# Substitutions in a minibinder against a putative quinol monooxygenase

The target is a putative quinol monooxygenase from Piscirickettsia, or possibly one domain of it.

Target sequence: MGNTKNIDNNYCAVAPYFKIHSGKIDEFKGVCQGLVEKVKSEPNCLYYAFSFHDDEVHCREAFADAAAFLYHLDNVAELLDQALTIADLVKIEVHATVETIEELRPVLAKFHPKYFTFEGGILR

Starting minibinder sequence: RSYAGLTLREFKEELIENMPEVAARLGLDADPDALADLSPSEFFERVADAIAEASDSRSGGQLKLSDIFRVLRDLRAILAAEQ

In silico complex, binder last:
Amino acid sequence: MGNTKNIDNNYCAVAPYFKIHSGKIDEFKGVCQGLVEKVKSEPNCLYYAFSFHDDEVHCREAFADAAAFLYHLDNVAELLDQALTIADLVKIEVHATVETIEELRPVLAKFHPKYFTFEGGILR
Amino acid sequence: RSYAGLTLREFKEELIENMPEVAARLGLDADPDALADLSPSEFFERVADAIAEASDSRSGGQLKLSDIFRVLRDLRAILAAEQ
Repeated sequence: MGNTKNIDNNYCAVAPYFKIHSGKIDEFKGVCQGLVEKVKSEPNCLYYAFSFHDDEVHCREAFADAAAFLYHLDNVAELLDQALTIADLVKIEVHATVETIEELRPVLAKFHPKYFTFEGGILR
Repeated sequence: RSYAGLTLREFKEELIENMPEVAARLGLDADPDALADLSPSEFFERVADAIAEASDSRSGGQLKLSDIFRVLRDLRAILAAEQ
């Protein structure tokens, strides 16, 4: 039986959106494979998936808490640097409680993310 | 380029040396004791904001995410050890 939780605890979801540079789709997919491989070592990453619409890429990411996301950023930073040589980061959304958002805000300042505050939901 | 194990004073000195635009935005190049009255969380936020501003500017626009996240991770550890 799944464990159903109120989504407005420590959980945070992150959604970066990329636009891949011309001719770089296959290379970007390779970087995504490396990212997924690195994330396998992150026990508190709950969801991590890349979805493609031609040269537009959306990543759905979810973490048990802010510390798990901060660990993830350090773990994958070099691969993210590589990704940004072949794609643009169009935007980032962060979905969390007010408390978690305030914890993440300084580290994420460079990205100018759009923050969405949870107003309810469930997590299984 | 690791800042791990440094004191806060050593961190400021390394920032002046290795990230001069960030240090200048913080006033550290003119006064190494600038920001000494800030709480650890306020200092962290000021450094993070200065890095973000430097990353957005033409003169600092090649800061890698790996450098940014490493500096901030190490700064968190330095500030925790100084408590």

All structures and outcomes here are computed predictions, and no affinity has been measured.

## Round 1: F44→L/I68→D

The binder substitutions F44→L/I68→D come out behind the parent, here the starting design, in the prediction. In binder helix 3, F44 rests against target P106 and V107, whereas leucine only grazes P106. In helix 4, aspartate replaces the nonpolar contact of I68 with target K110 by a salt bridge. Binder A52, S55 and D56 also lose contacts with target A109, K110 and H112, respectively. The new charge pair apparently does not offset these losses, and the parent stays.

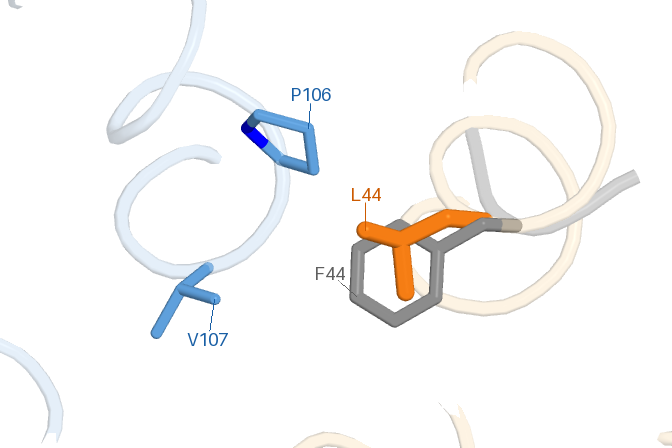
F44→L beside target P106 and V107, with the old side chain gray, the new one orange and target residues blue. Dashes in these pictures mark polar contacts in a single prediction; a bond that most other predictions lack is treated as absent in the text.

## Round 2: D49→Q/F69→S

With D49→Q/F69→S, the design falls far behind in the prediction and is dropped. No reliable binding arrangement emerges. In the parent, D49 of helix 3 hardly reaches target A109, while F69 of helix 4 lies against target L73, A77, V107 and F111. A small, polar serine cannot cover that hydrophobic patch, making it the likelier cause, although the substitutions are not separated.

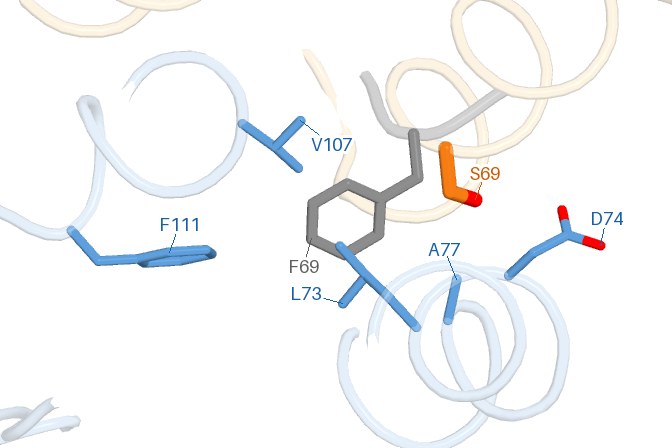
F69→S with target L73, D74, A77, V107 and F111.

## Round 3: L65→A

L65→A comes out ahead in the prediction and becomes the parent. This helix 4 leucine touches target L80, L84, K110 and F111. Alanine keeps only the L80 contact and the backbone hydrogen bond to target D81. Meanwhile, binder F69 reaches target L80, and binder R70 forms a salt bridge with target E78. The smaller side chain may let the helix settle more favorably, despite touching less of the target itself.

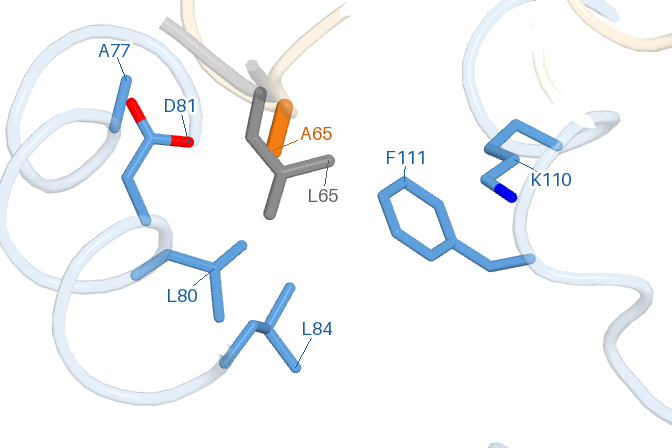
L65→A among target A77, L80, D81, L84, K110 and F111.

## Round 4: A52→L

The prediction puts A52→L far behind the parent, which is retained. In helix 3, A52 fits against target A109 and K110, but leucine keeps only A109. Binder L63 gains a backbone hydrogen bond to target K110, binder A65 trades target L80 for F111, and the contact with target V107 passes from binder F44 to L72. This rearrangement suggests that leucine is too bulky for a close approach and shifts the binder.

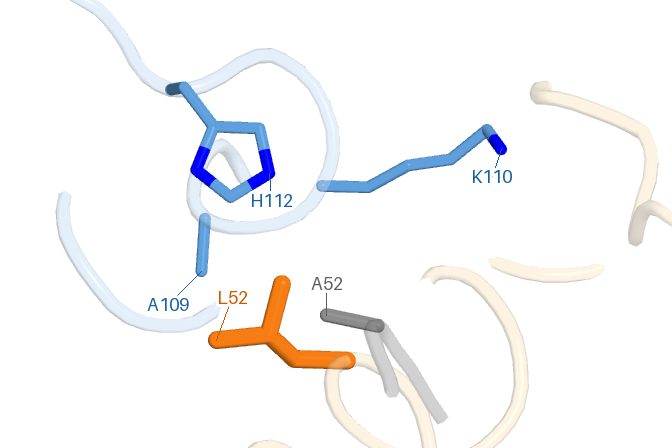
A52→L next to target A109, K110 and H112.

## Round 5: F69→V/R76→D

F69→V/R76→D ends up far behind in the prediction and is discarded. The complex cannot be placed with confidence. The parent's F69 spans target L73, L80, V107 and F111, and valine, though hydrophobic, is probably too short to do so. R76, further along helix 4, only brushes target L70 and V107, but its charge reversal may also contribute.

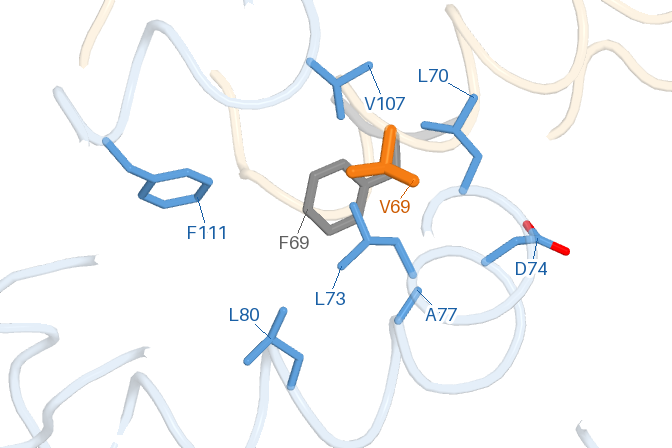
F69→V with target L70, L73, D74, A77, L80, V107 and F111.

## Round 6: K64→Q/F69→Y

The parent stays after K64→Q/F69→Y comes out far behind in the prediction. The variant has no dependable docked position. Glutamine removes a positive charge from loop residue K64, which lies against the acidic target D81. Tyrosine preserves the ring of F69 but brings a hydroxyl to a nonpolar patch, where it may lack room or a partner. Either change could be responsible.

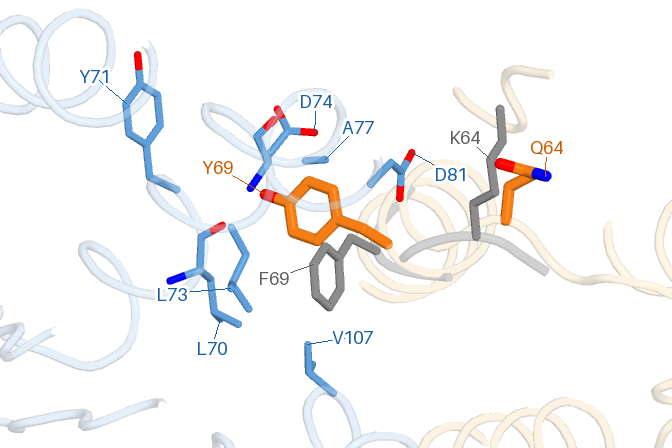
F69→Y and K64→Q, overlaid on the earlier design's pose, with target L70, Y71, L73, D74, A77, D81 and V107.

## Round 7: D49→F/F69→R

D49→F/F69→R also lands far behind in the prediction and is not kept. Its placement on the target is uncertain, so new contacts cannot be assigned. Phenylalanine adds bulk where D49 only skims target A109. Arginine puts a charge where F69 meets target L73, L80, V107 and F111, and the cost of burying that charge is a plausible explanation.

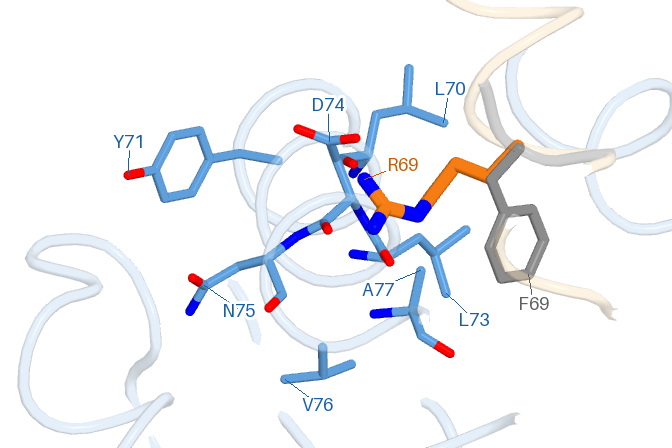
F69→R, overlaid on the earlier design's pose, with target L70, Y71, L73, D74, N75, V76 and A77.

## Round 8: E45→F

E45→F comes out behind in the prediction, leaving the parent in place. At this helix 3 position, both glutamate and phenylalanine lie against target P106, so the ring finds no new partner. Target V107 loses binder F44 and gains binder L72. The added bulk may disturb the neighboring fit, but the contacts do not clearly explain the result.

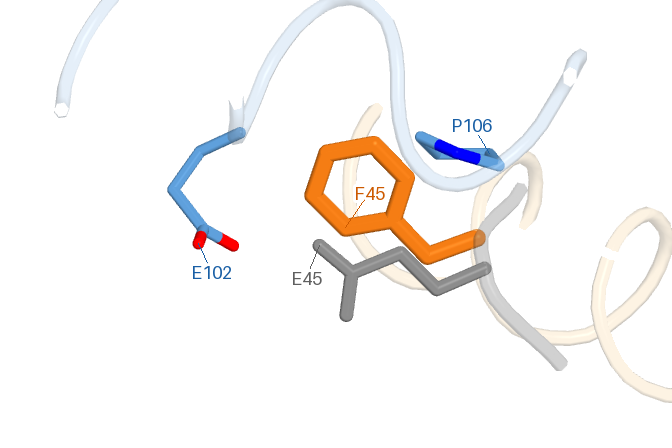
E45→F near target E102 and P106.

## Round 9: A65→V/L72→Y

In the prediction, A65→V/L72→Y finishes behind the parent and is set aside. Valine keeps alanine's contacts with target L80 and D81 and adds F111. Tyrosine settles against target V107, which L72 only grazes, and binder S66 reaches target E78. However, binder F69 loses target L80 and V107, and binder S55 loses its hydrogen bond to target K110. The larger helix 4 side chains appear to gain their contacts at the expense of F69.

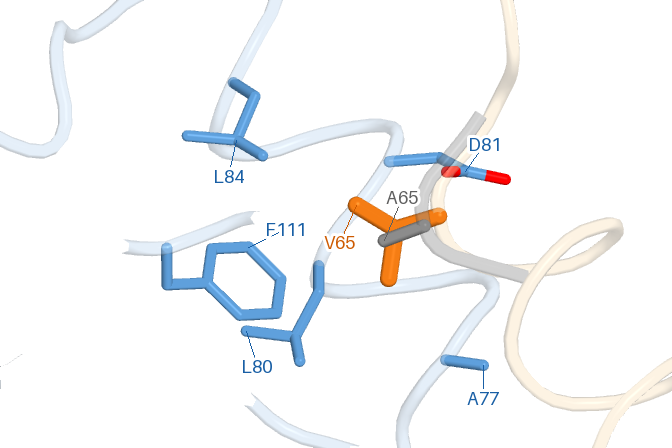
A65→V among target A77, L80, D81, L84 and F111.

## Round 10: S55→E/S66→N

S55→E/S66→N drops far behind in the prediction and is not carried forward. No trustworthy complex is obtained. In the parent, S55 of helix 3 touches and hydrogen-bonds to target K110. S66 of helix 4 sits against target A77 and hydrogen-bonds to D81 through both backbone and side chain. The replacements are polar but longer, and one or both may not fit these close contacts.

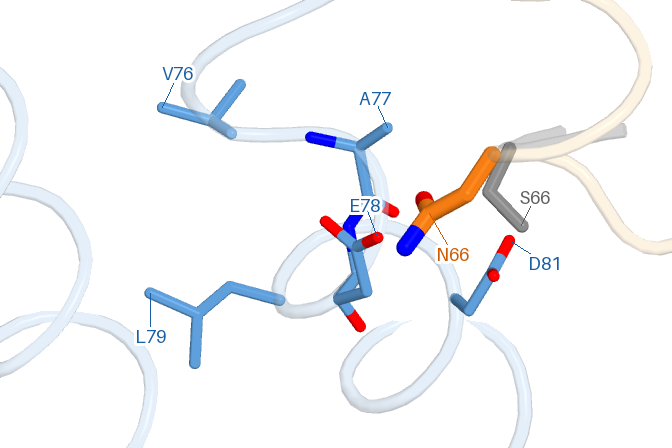
S66→N, overlaid on the earlier design's pose, with target V76, A77, E78, L79 and D81.

## Round 11: S66→N/F69→M

The prediction places S66→N/F69→M far behind, and the parent is unchanged. Again the binding arrangement is unresolved. Asparagine may upset the hydrogen bonds from S66 to target D81, while flexible methionine lacks the flat ring that F69 presents to the hydrophobic patch. Both positions have changed in other variants that fall far behind, so neither can be singled out.

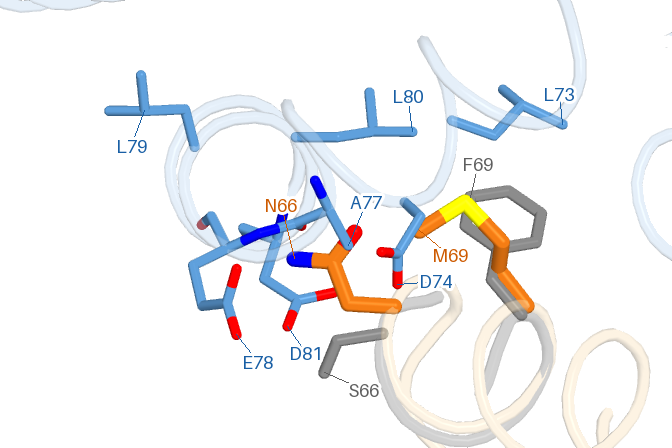
F69→M and S66→N, overlaid on the earlier design's pose, with target L73, D74, A77, E78, L79, L80 and D81.

## Round 12: E21→D/F44→L

E21→D/F44→L moves ahead in the prediction and becomes the parent. Position 21, in helix 2, makes no persistent target contact with either side chain. L44 keeps target P106 but gives up V107, and binder A65 loses target L80. These contacts do not explain the gain. Since leucine is tolerated here, I68→D becomes the likelier liability in round 1, although the parents differ.

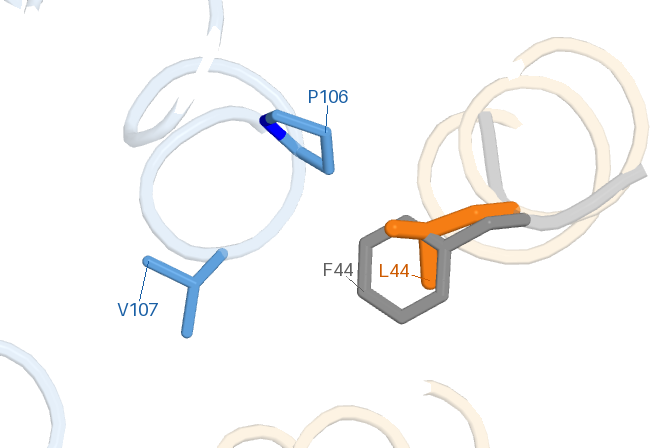
F44→L beside target P106 and V107.

## Round 13: A48→P/R73→G

With A48→P/R73→G, the design comes out far behind in the prediction and is dropped. Proline keeps the contact of A48 with target P106 but can distort helix 3. Glycine removes the contact and salt bridge between R73 of helix 4 and target D74. Binder A65 and F69 gain target L80 and A77, respectively, but binder L44 loses target P106, and binder A52 and D56 lose contacts with target K110. Helix distortion and the missing charge pair could each contribute.

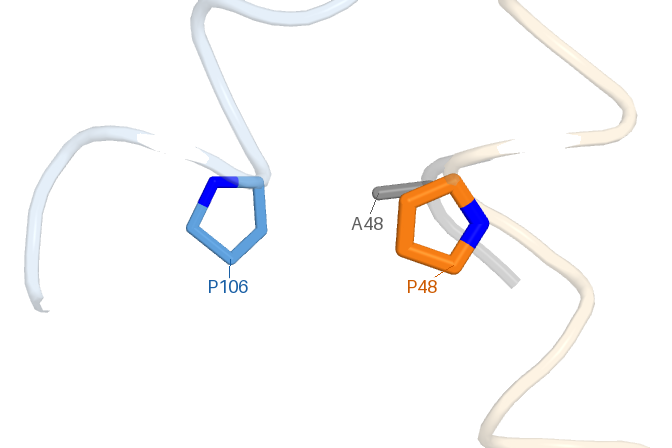
A48→P next to target P106.

## Round 14: E45→A/A48→G

E45→A/A48→G comes out ahead in the prediction and is adopted as the parent. Alanine removes a negative charge close to target E102 and only brushes P106. Glycine gives up the firmer contact of A48 with target P106, just skimming it and A109. Binder A65 gains target L80 and binder F69 gains target A77, while binder S55 and D56 lose their polar interactions with target K110.

Less repulsion and a closer fit of helix 3 may both help. Charge removal is unlikely to be the whole explanation, because the bulky E45→F also removes it and falls behind in round 8.

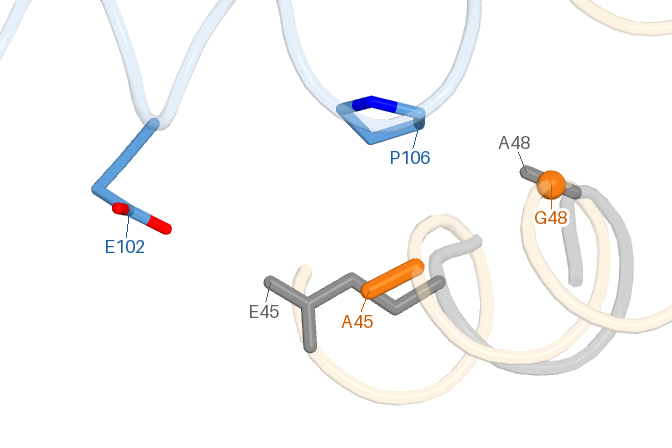
A48→G and E45→A near target E102 and P106.

## Round 15: R70→G

R70→G comes out level with the parent in the prediction, and arginine is retained. Glycine loses the salt bridge from helix 4 to target E78 and makes only marginal contact with target D74. The bridge appears to add little, perhaps because water competes for both charges.

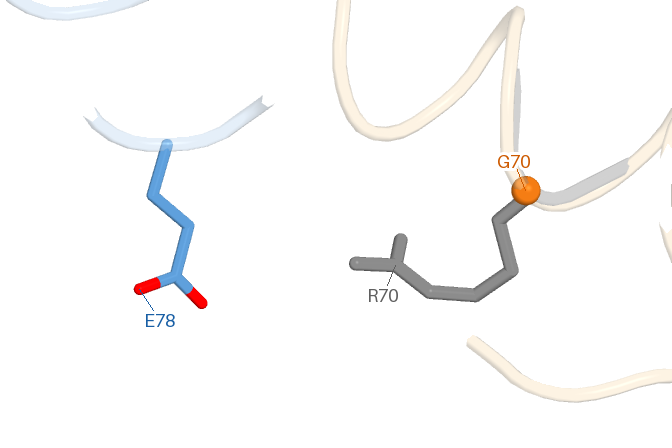
R70→G with target E78.

## Round 16: Q62→K

The prediction is about even for Q62→K, so the parent stays. The loop glutamine hydrogen-bonds to target K110, whereas lysine makes no lasting target contact. This hydrogen bond seems dispensable, and the flexible lysine may simply turn away from the like charge.

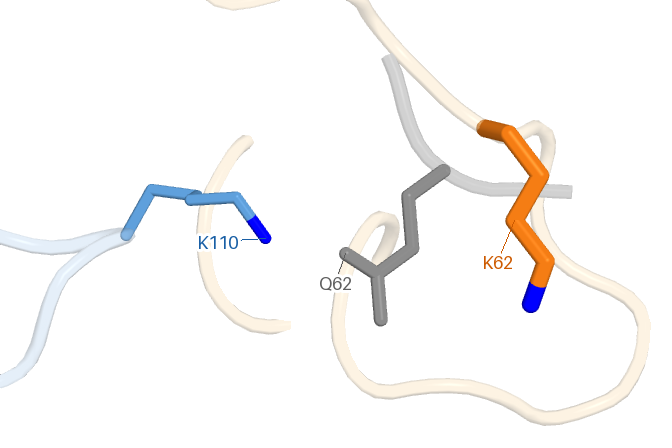
Q62→K with target K110.

## Round 17: R9→K

R9→K leaves the prediction essentially unchanged and is not adopted. Neither side chain at this helix 1 position keeps contact with the target. Both are positively charged, consistent with a neutral exchange away from the interface.

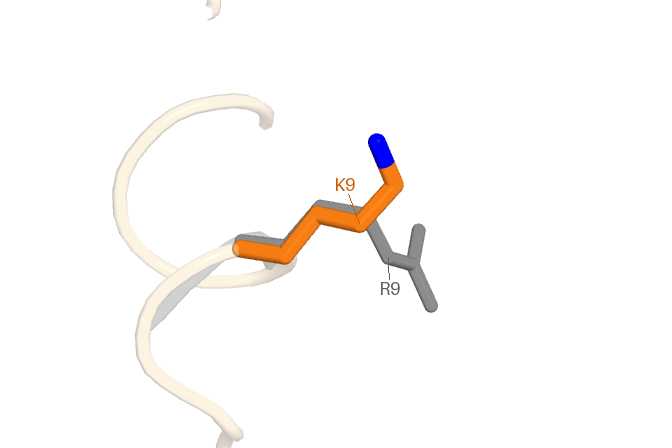
R9→K, with no target residue close enough to be drawn.

## Round 18: D56→N/I68→M

D56→N/I68→M falls behind in the prediction, and the parent is kept. D56 of helix 3 touches and hydrogen-bonds to H112 in a target loop, but asparagine hardly reaches it. Methionine keeps the contact of I68 with target K110 and adds F111, while binder A65 loses target L80. The lost hydrogen bond or crowding by methionine could account for the decline.

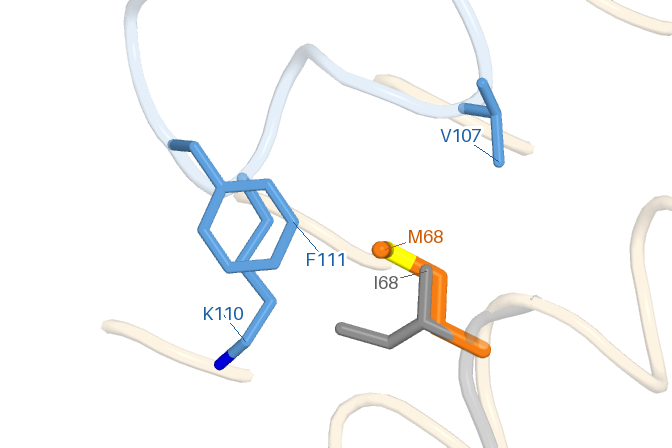
I68→M with target V107, K110 and F111.

## Final design

The best design is the round 14 variant, which carries E21→D/F44→L/E45→A/A48→G/L65→A. It comes out far ahead of the starting design in the prediction, with a confidently modelled interface.

Final sequence: RSYAGLTLREFKEELIENMPDVAARLGLDADPDALADLSPSEFLARVGDAIAEASDSRSGGQLKASDIFRVLRDLRAILAAEQ

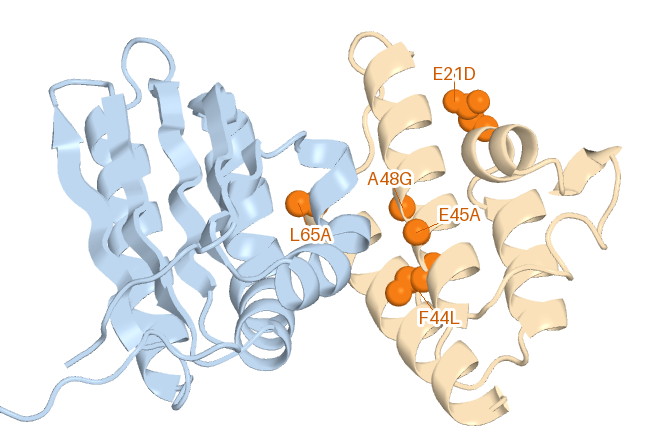
The whole final complex, with the target pale blue, the binder pale orange and side chains that differ from the start as orange spheres.

## What the predictions favor

The predictions favor phenylalanine at binder position 69, covering target L73, A77, L80, V107 and F111. Every variant replacing it falls far behind, although each also carries another substitution. Around it, binder L44, I68 and L72 supply nonpolar contacts to target P106, K110 and V107, respectively.

Small side chains are favored where the helices approach the target. Alanine does better than leucine at binder positions 52 and 65, the clearest single-substitution evidence. A45 and G48 near target P106 are supported only as a pair.

The polar contacts that seem worth keeping join binder S66 to target D81 and binder D56 to target H112. Binder S55, K64 and R73, against target K110, D81 and D74, may also matter, but none of these positions is tested alone. Binder R70 and Q62 each tolerate the replacement tried.

The predictions disfavor bulky side chains at binder positions 45, 52 and 65 and, less certainly, proline at 48, aspartate at 68 and longer replacements for the serines at 55 and 66. An added contact is a poor guide by itself, since several variants gain one and still come out behind.